Engineer: The target is a DUF4136 domain-containing protein from Bacteroidaceae.

Target sequence: MKKLFFLLLLATFASCSKNDIKMLTRYNLPQNIRIDIPSDSMIVIRSSSEFDNRFKGYTDELSKIDFNKYDLAYIQGASPTGIEDFNVQWNVDTTPYELSINIKNNITTQYQIWSLAYLIAKRKNNDVVASVVYDNAIDR

Starting minibinder sequence: DEERLKELLKKLSKEDLEKAKEYAKEVVKEAGDAPLEEVAWLVAAKVMQNIPKEGYSVGFTIFRYFANRPISHEEFKDELIELIEEAMEQQ

The predicted pose of the binder on its target:
């Protein structure tokens, strides 16, 4: 009885630690949201206070985030053509960690603003960078 | 960025380079107080819609290079025209 109870405690402690750094969970945004940061740039939001400040005017449309467990990566930009797809890669094997966004453009003439957001594991001293690349349809 | 735009502009005919210059002048003349991102897109759209073959790549790259720069409408126009005129001289 005591040995089985001790093994269950070890299993629960071990399950909390390793998979969190690779986590990239899509966070739903309102259509056409845009905040006061440059196009093709990212911010990482690390607290509820920062979240409320950055998303002022949108907070009723946004899900609550547990900033004890997560940080929020938010990226926005504008495209001069329509966007067919986003290919997103989360690289935690580098320093800084990298959010790589490849935007597959189509051949339309369309002013298209875009935004993406992801929950990532909370870190005390994290450098995270974004790489935003537009794949022009003509150049394919 | 700037080097990619220079490369693409060299591929345009002199006739198409003159069109691109005229689009920059027309759009900036009518821009009012619109944000530079929108002004750059309007120029890019005219290039993409009216210049065959390289028009999409040129218009795309005009937007990518200029849209977020901390410059005035007039500075945008003057710099773009300078790049176009450089491409014409290398024809």
């Amino acid at each position: 009885m005591k040995k089985l109870f001790f093994l269950l405690l070890l299993a629960t402690f071990a399950s909390c630690s390793k998979n969190d750094i690779k986590m990239l969970t899509r966070y739903n945004l309102p259509q056409n949201i845009r905040i006061d940061i440059p196009s093709d740039s990212m911010i990482v939001i690390r607290s509820s206070s920062e979240f409320d400040n950055r998303f002022k005017g949108y907070t009723d449309e946004l899900s609550k985030i547990d900033f004890n467990k997560y940080d929020l990566a938010y990226i926005q930009g504008a495209s001069p053509t329509g966007i067919e797809d986003f290919n997103v890669q989360w690289n935690v094997d580098t320093t800084p960690y990298e959010l790589s966004i490849n935007i597959k453009n189509n051949i339309t003439t369309q002013y298209q603003i875009w935004s993406l957001a992801y929950l990532i594991a909370k870190r005390k001293n994290n450098d995270v960078v974004a790489s935003v690349v537009y794949d022009n349809a003509i150049d394919r | 960025d700037e080097e990619r735009l220079k490369e693409l502009l060299k591929k345009l005919s002199k006739e198409d380079l003159e069109k691109a210059k005229e689009y920059a002048k027309e759009v900036v003349k009518e821009a009012g107080d619109a944000p530079l991102e929108e002004v750059a897109w309007l120029v890019a759209a005219k290039v993409m819609q009216n210049i065959p073959k390289e028009g999409y790549s040129v218009g795309f790259t005009i937007f990518r290079y200029f849209a977020n720069r901390p410059i005035s409408h007039e500075e945008f126009k003057d710099e773009l025209i300078e790049l176009i005129e450089e491409a014409m001289e290398q024809q």

Analyst: Every structure and effect discussed here is a computed prediction, not a measurement.

Engineer: How does binding shift, if at all, with the binder replacements Y56E and N68I?

Analyst: It is predicted to shift far downward. Binder Y56 rests against target I107, T108 and I138, and N68 against target S39. Glutamate may suit that largely nonpolar patch poorly, but the variant has no reliable pose, and either replacement could be responsible.

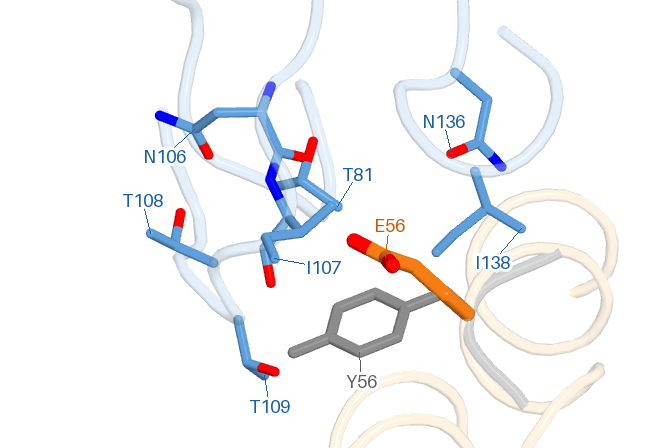
Y56E laid onto the earlier pose near target I107, T108 and I138, with the old side chain gray, the new one orange and target residues blue. These views use one predicted model apiece and draw its polar contacts as dashes; only those that persist from model to model count as bonds in the text.

Engineer: Briefly, how does R64K change binding?

Analyst: It boosts predicted binding, giving the best design so far. On helix 4, lysine keeps arginine's salt bridge to target D40 and packing on Y134, and adds hydrogen bonds to Y134 and the A78 backbone. Its compact charged tip probably fits better, although binder E37 loses a hydrogen bond to target S39.

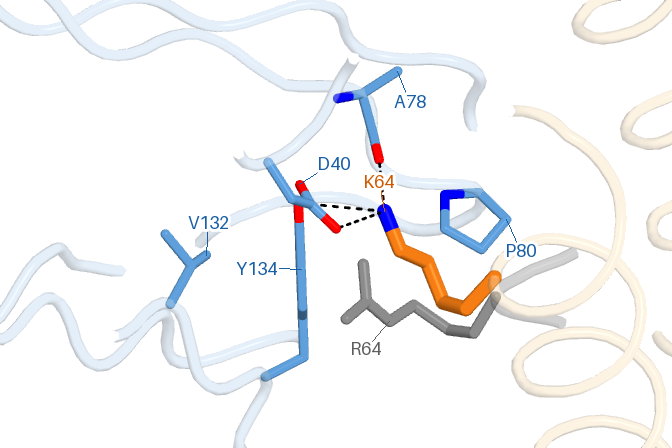
R64K beside target D40, A78 and Y134.

Engineer: Do A45V, F63V and N68D make the binder less effective?

Analyst: Yes, far less in the prediction, with no dependable pose. Beforehand, A45 grazes target T109, F63 covers target A78, S79, P80 and Y111, and N68 hydrogen-bonds to the target's S39 backbone. Valine may underfill the ring's space, though all three changes are suspects.

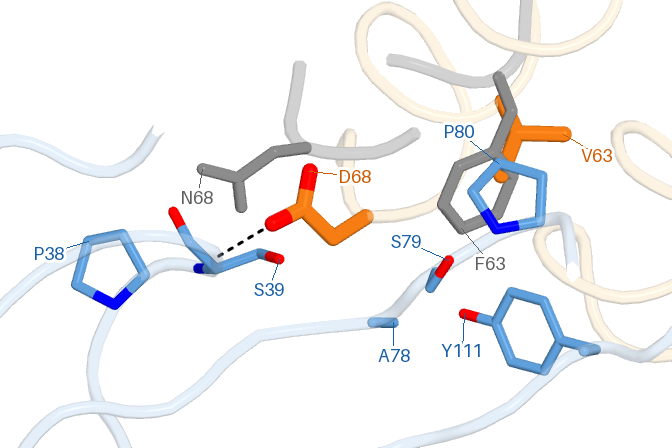
F63V and N68D near target S39, P80 and Y111.

Engineer: Would E38Q with K64R bind any differently from the best design so far?

Analyst: Yes, more weakly, as modelled. Q38 only brushes target Y111, where glutamate packs. Arginine retains the salt bridge to target D40 but loses lysine's two hydrogen bonds. Either loss could contribute.

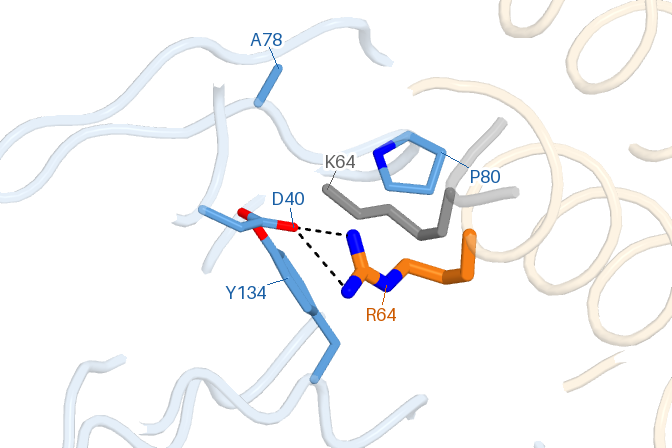
K64R beside target D40, A78 and Y134.

Engineer: Up, down or flat after E37I, E38V and K64S?

Analyst: Predicted binding is far down, and the pose is uncertain. These replacements remove the charges behind two salt bridges, binder E37 to target R34 and binder K64 to target D40, which plausibly help position the binder.

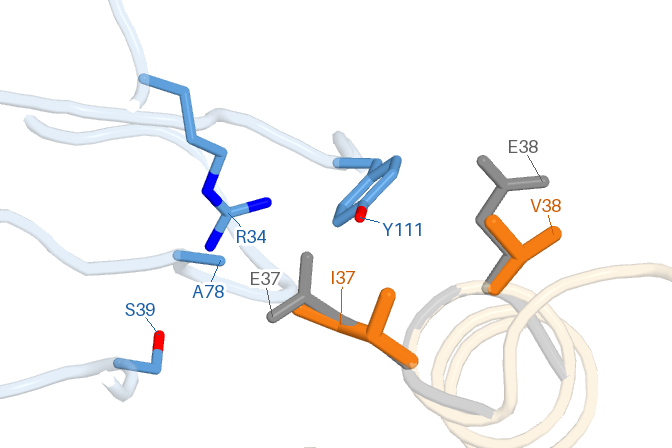
E37I and E38V laid onto the earlier pose near target R34 and Y111.

Engineer: Can you tell me whether binding shifts with K53T?

Analyst: It shows essentially no predicted shift, so K53 stays. This loop lysine only skims target I138, and threonine makes no lasting contact, so there seems little to lose.

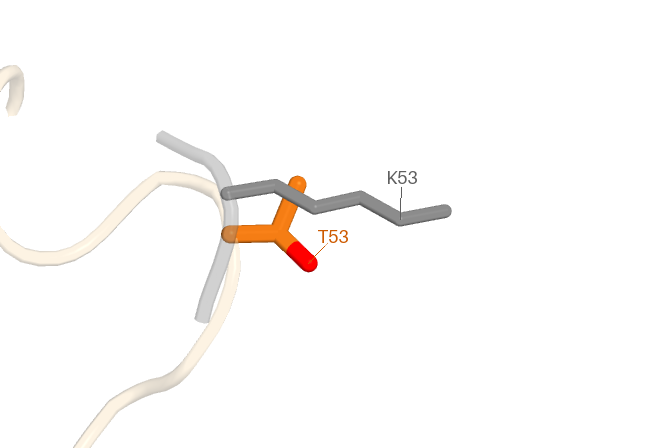
K53T, with no target residue close enough to draw.

Engineer: What do W41T and S57N do?

Analyst: They severely erode predicted binding, leaving no trustworthy pose. On helix 3, W41 lies against target P80, T109, Q110 and Y111 and hydrogen-bonds to the P80 backbone, while binder S57 hardly reaches the target. Losing the large ring is the likelier cause, though it is not isolated.

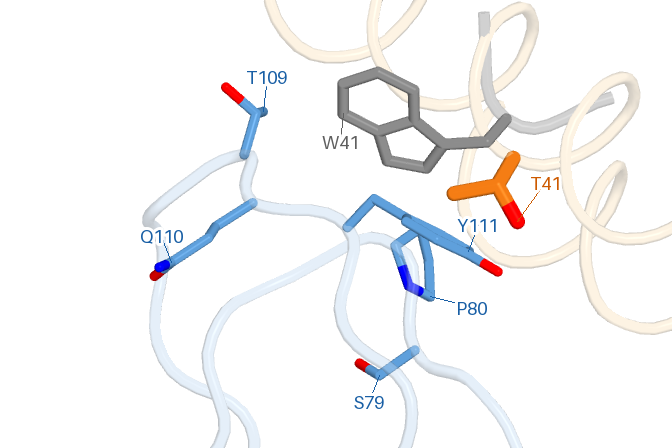
W41T near target P80, T109, Q110 and Y111.

Engineer: Is the binder less effective with E37L, S57V and F63M?

Analyst: Yes, it is expected to be much less effective. L37 gives up the salt bridge to target R34 and the hydrogen bond to Y111, and V57 loses only marginal contacts. M63 touches the same target residues as phenylalanine, though a flexible chain may replace a flat ring imperfectly.

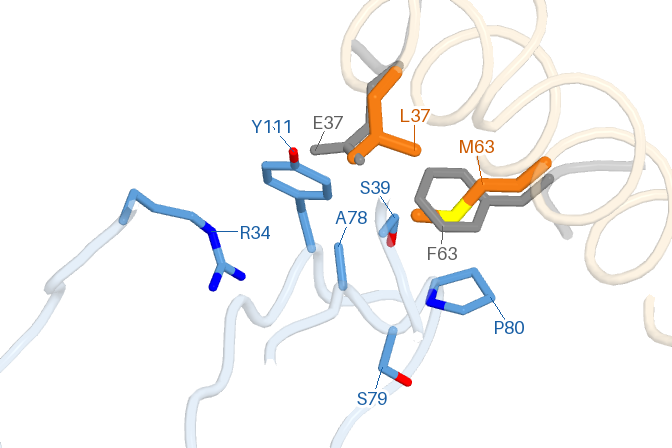
F63M and E37L near target R34, P80 and Y111.

Engineer: Would K64M and N68H leave binding any different?

Analyst: Yes, far weaker by prediction. Methionine lies against target P80 and Y134 but cannot supply lysine's salt bridge or hydrogen bonds. H68 still touches target S39 without bonding to its backbone. Packing alone seems insufficient here.

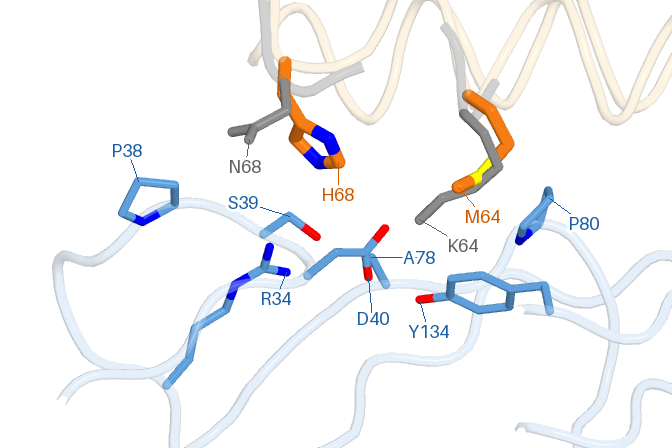
K64M and N68H near target S39, D40 and Y134.

Engineer: F60V with F63W: up, down or flat?

Analyst: Sharply down, as computed. F60 spans target P80, T81, N105 and Y134, whereas valine reaches only P80 and I138. W63 loses target S79, and binder K64 loses its hydrogen bonds. Shrinking one side chain while enlarging another may disturb how helix 4 sits.

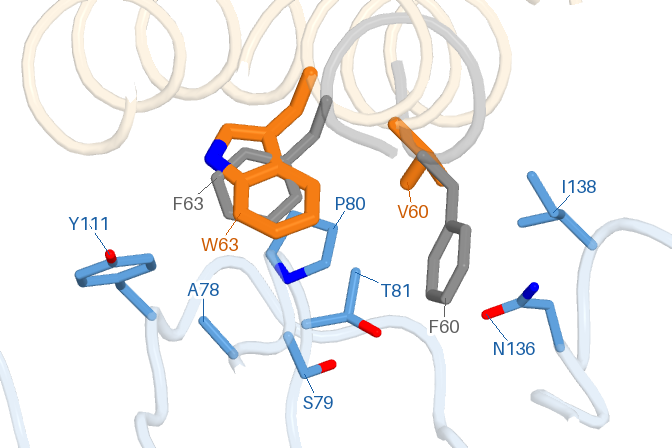
F63W and F60V near target S79, P80, T81 and Y111.

Engineer: Which way, if any, does binding shift with W41F and Q49E?

Analyst: Upward in the prediction, and both carry forward. F41 keeps the packing on target P80, T109, Q110 and Y111 without tryptophan's hydrogen bond, suggesting that bond is dispensable. E49 touches target T109 as glutamine does. The contacts don't explain the gain.

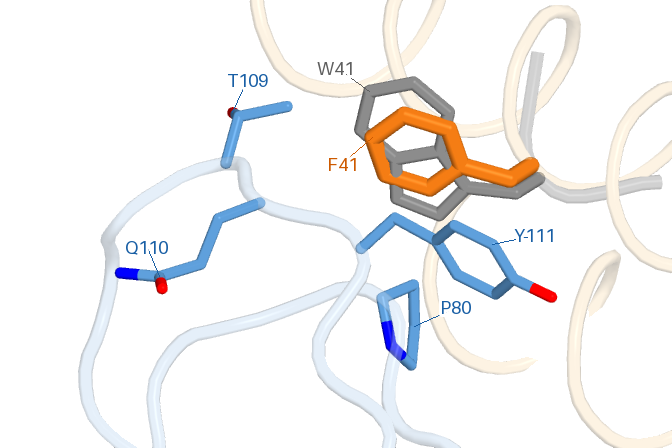
W41F beside target P80, T109, Q110 and Y111.

Engineer: How do D1S and Y56L change binding?

Analyst: They leave predicted binding about as is, and neither is kept. Binder position 1 has no stable target contact. L56 retains target I107 and I138 but drops tyrosine's packing on T81 and T108 and its hydrogen bonds to I107 and T109. Nonpolar contact with the isoleucines may be enough.

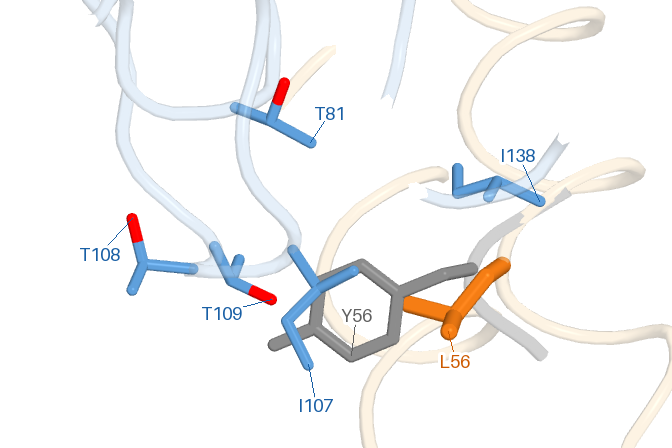
Y56L near target I107, T109 and I138.

Engineer: Do E7R, E38M and P70R render the binder less effective?

Analyst: No, it is modelled as about equally effective, and they are not kept. Binder positions 7 and 70 don't engage the target. M38 rests on target Y111 as glutamate does, suggesting that this contact needs no charge.

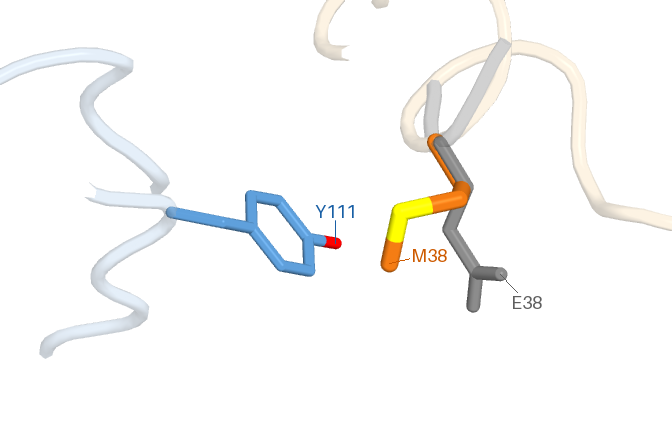
E38M beside target Y111.

Engineer: Would a design with K25R, Y56L and A67E bind differently?

Analyst: Yes, more strongly by prediction, making it the best design so far. Unlike alanine, E67 touches and hydrogen-bonds to target S39, despite the nearby negative D40. Binder N68 gains contact with target P38 and a bond to the S39 backbone. L56 again holds the two isoleucines, and position 25 makes no regular contact. The added contacts around S39 may explain the gain, but no design isolates A67E.

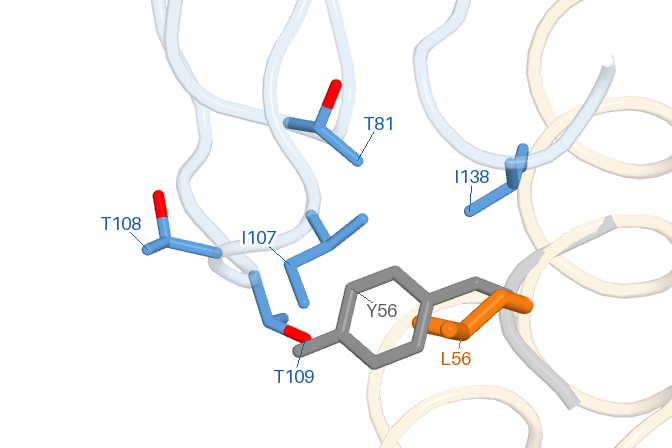
Y56L near target T81, I107 and I138.

Engineer: Up, down or flat with F63D?

Analyst: Far down in the prediction, with no reliable pose. This lone replacement removes the ring covering target A78, S79, P80 and Y111. Aspartate probably both leaves a gap and puts a charge against a largely nonpolar surface.

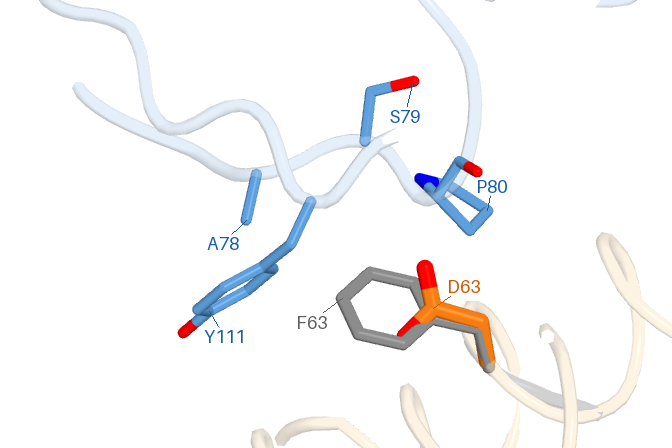
F63D laid onto the earlier pose near target A78, S79, P80 and Y111.

Engineer: Does binding shift with S57L and F63L?

Analyst: It is predicted to shift steeply downward, with no clear placement. Leucine is nonpolar but may not match the ring's fit against target P80 and Y111. Extra bulk at binder position 57, where serine grazes target I138 and D139, could also hurt.

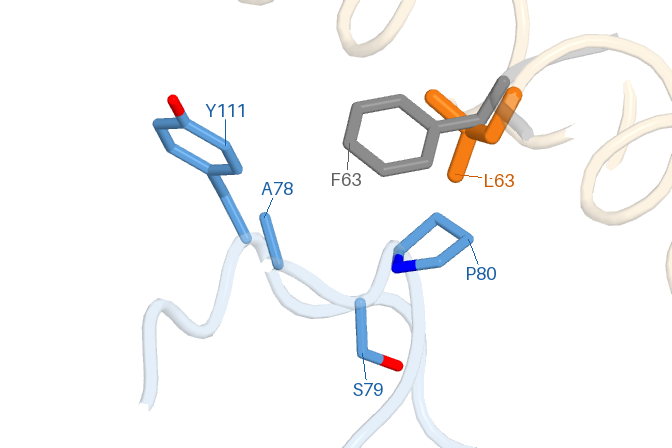
F63L laid onto the earlier pose near target P80 and Y111.

Engineer: In short, what do F41I and F63L do?

Analyst: They greatly erode predicted binding, and the pose is again uncertain. Both phenylalanines press on target P80 and Y111. Proline and tyrosine often pack well with aromatic faces, which branched side chains lack.

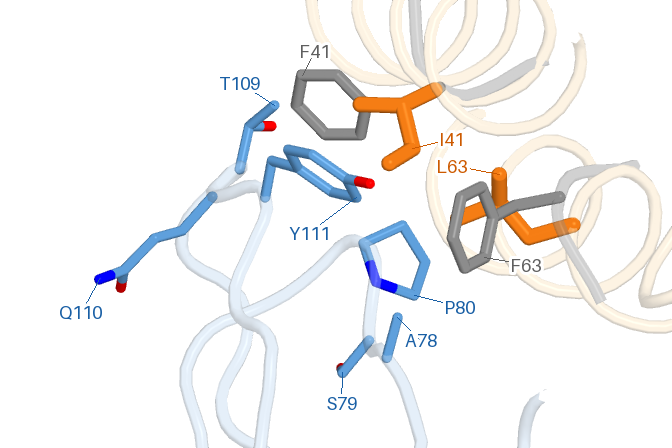
F41I and F63L laid onto the earlier pose near target P80, T109 and Y111.

Engineer: Does K64R alone make this binder less effective?

Analyst: Yes, much less, as computed. Arginine keeps the salt bridge to target D40 but loses the hydrogen bonds to A78 and Y134. Binder E67 and N68 also lose packing on target S39 and P38, respectively, although E37 regains its bond to S39. Positive charge alone appears insufficient.

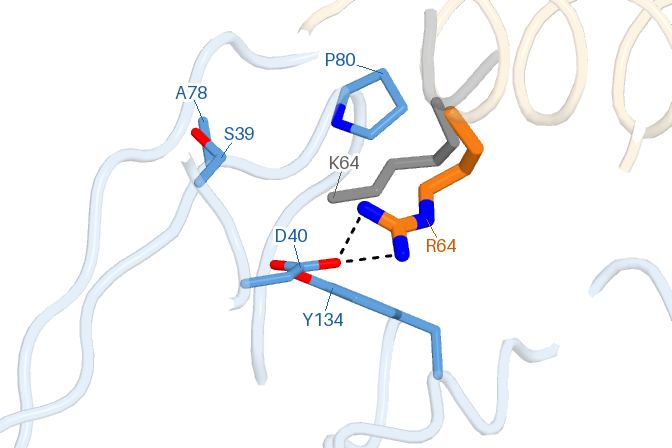
K64R near target S39, D40, A78 and Y134.

Engineer: Would E89A make any difference?

Analyst: No, essentially none is predicted, so E89 stays. Neither side chain at this helix 5 position keeps contact with the target.

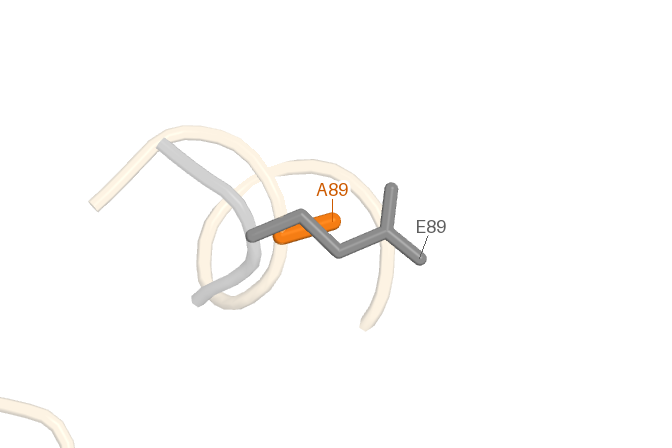
E89A, with no target residue close enough to draw.

Engineer: Which design is best overall?

Analyst: The one carrying K25R, W41F, Q49E, Y56L, R64K and A67E. It has a confidently modelled interface and is predicted to bind far better than the start.

Final sequence: DEERLKELLKKLSKEDLEKAKEYAREVVKEAGDAPLEEVAFLVAAKVMENIPKEGLSVGFTIFKYFENRPISHEEFKDELIELIEEAMEQQ

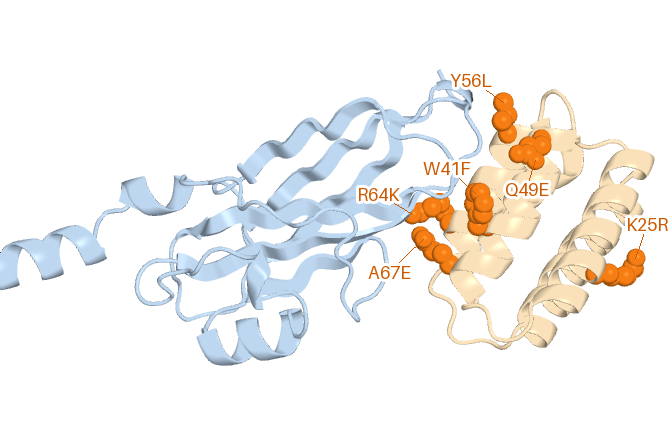
The final complex, with the target pale blue, the binder pale orange and side chains that differ from the start as orange spheres.

Engineer: What does this target want from a binder?

Analyst: The predictions favor phenylalanines at binder positions 41, 60 and 63, surrounding target P80, with F41 and F63 also meeting Y111. They favor lysine at 64, linking target D40, A78 and Y134, and glutamate at 37, pairing with target R34. Leucine or tyrosine at 56 suits target I107 and I138, while binder E67 and N68 offer hydrogen bonds to target S39.

They disfavor swapping those rings for smaller or charged side chains, removing the salt bridges, or putting arginine at 64. The evidence is clearest at 63 and 64, where single replacements isolate the effect; the other preferences are inferred from combined changes.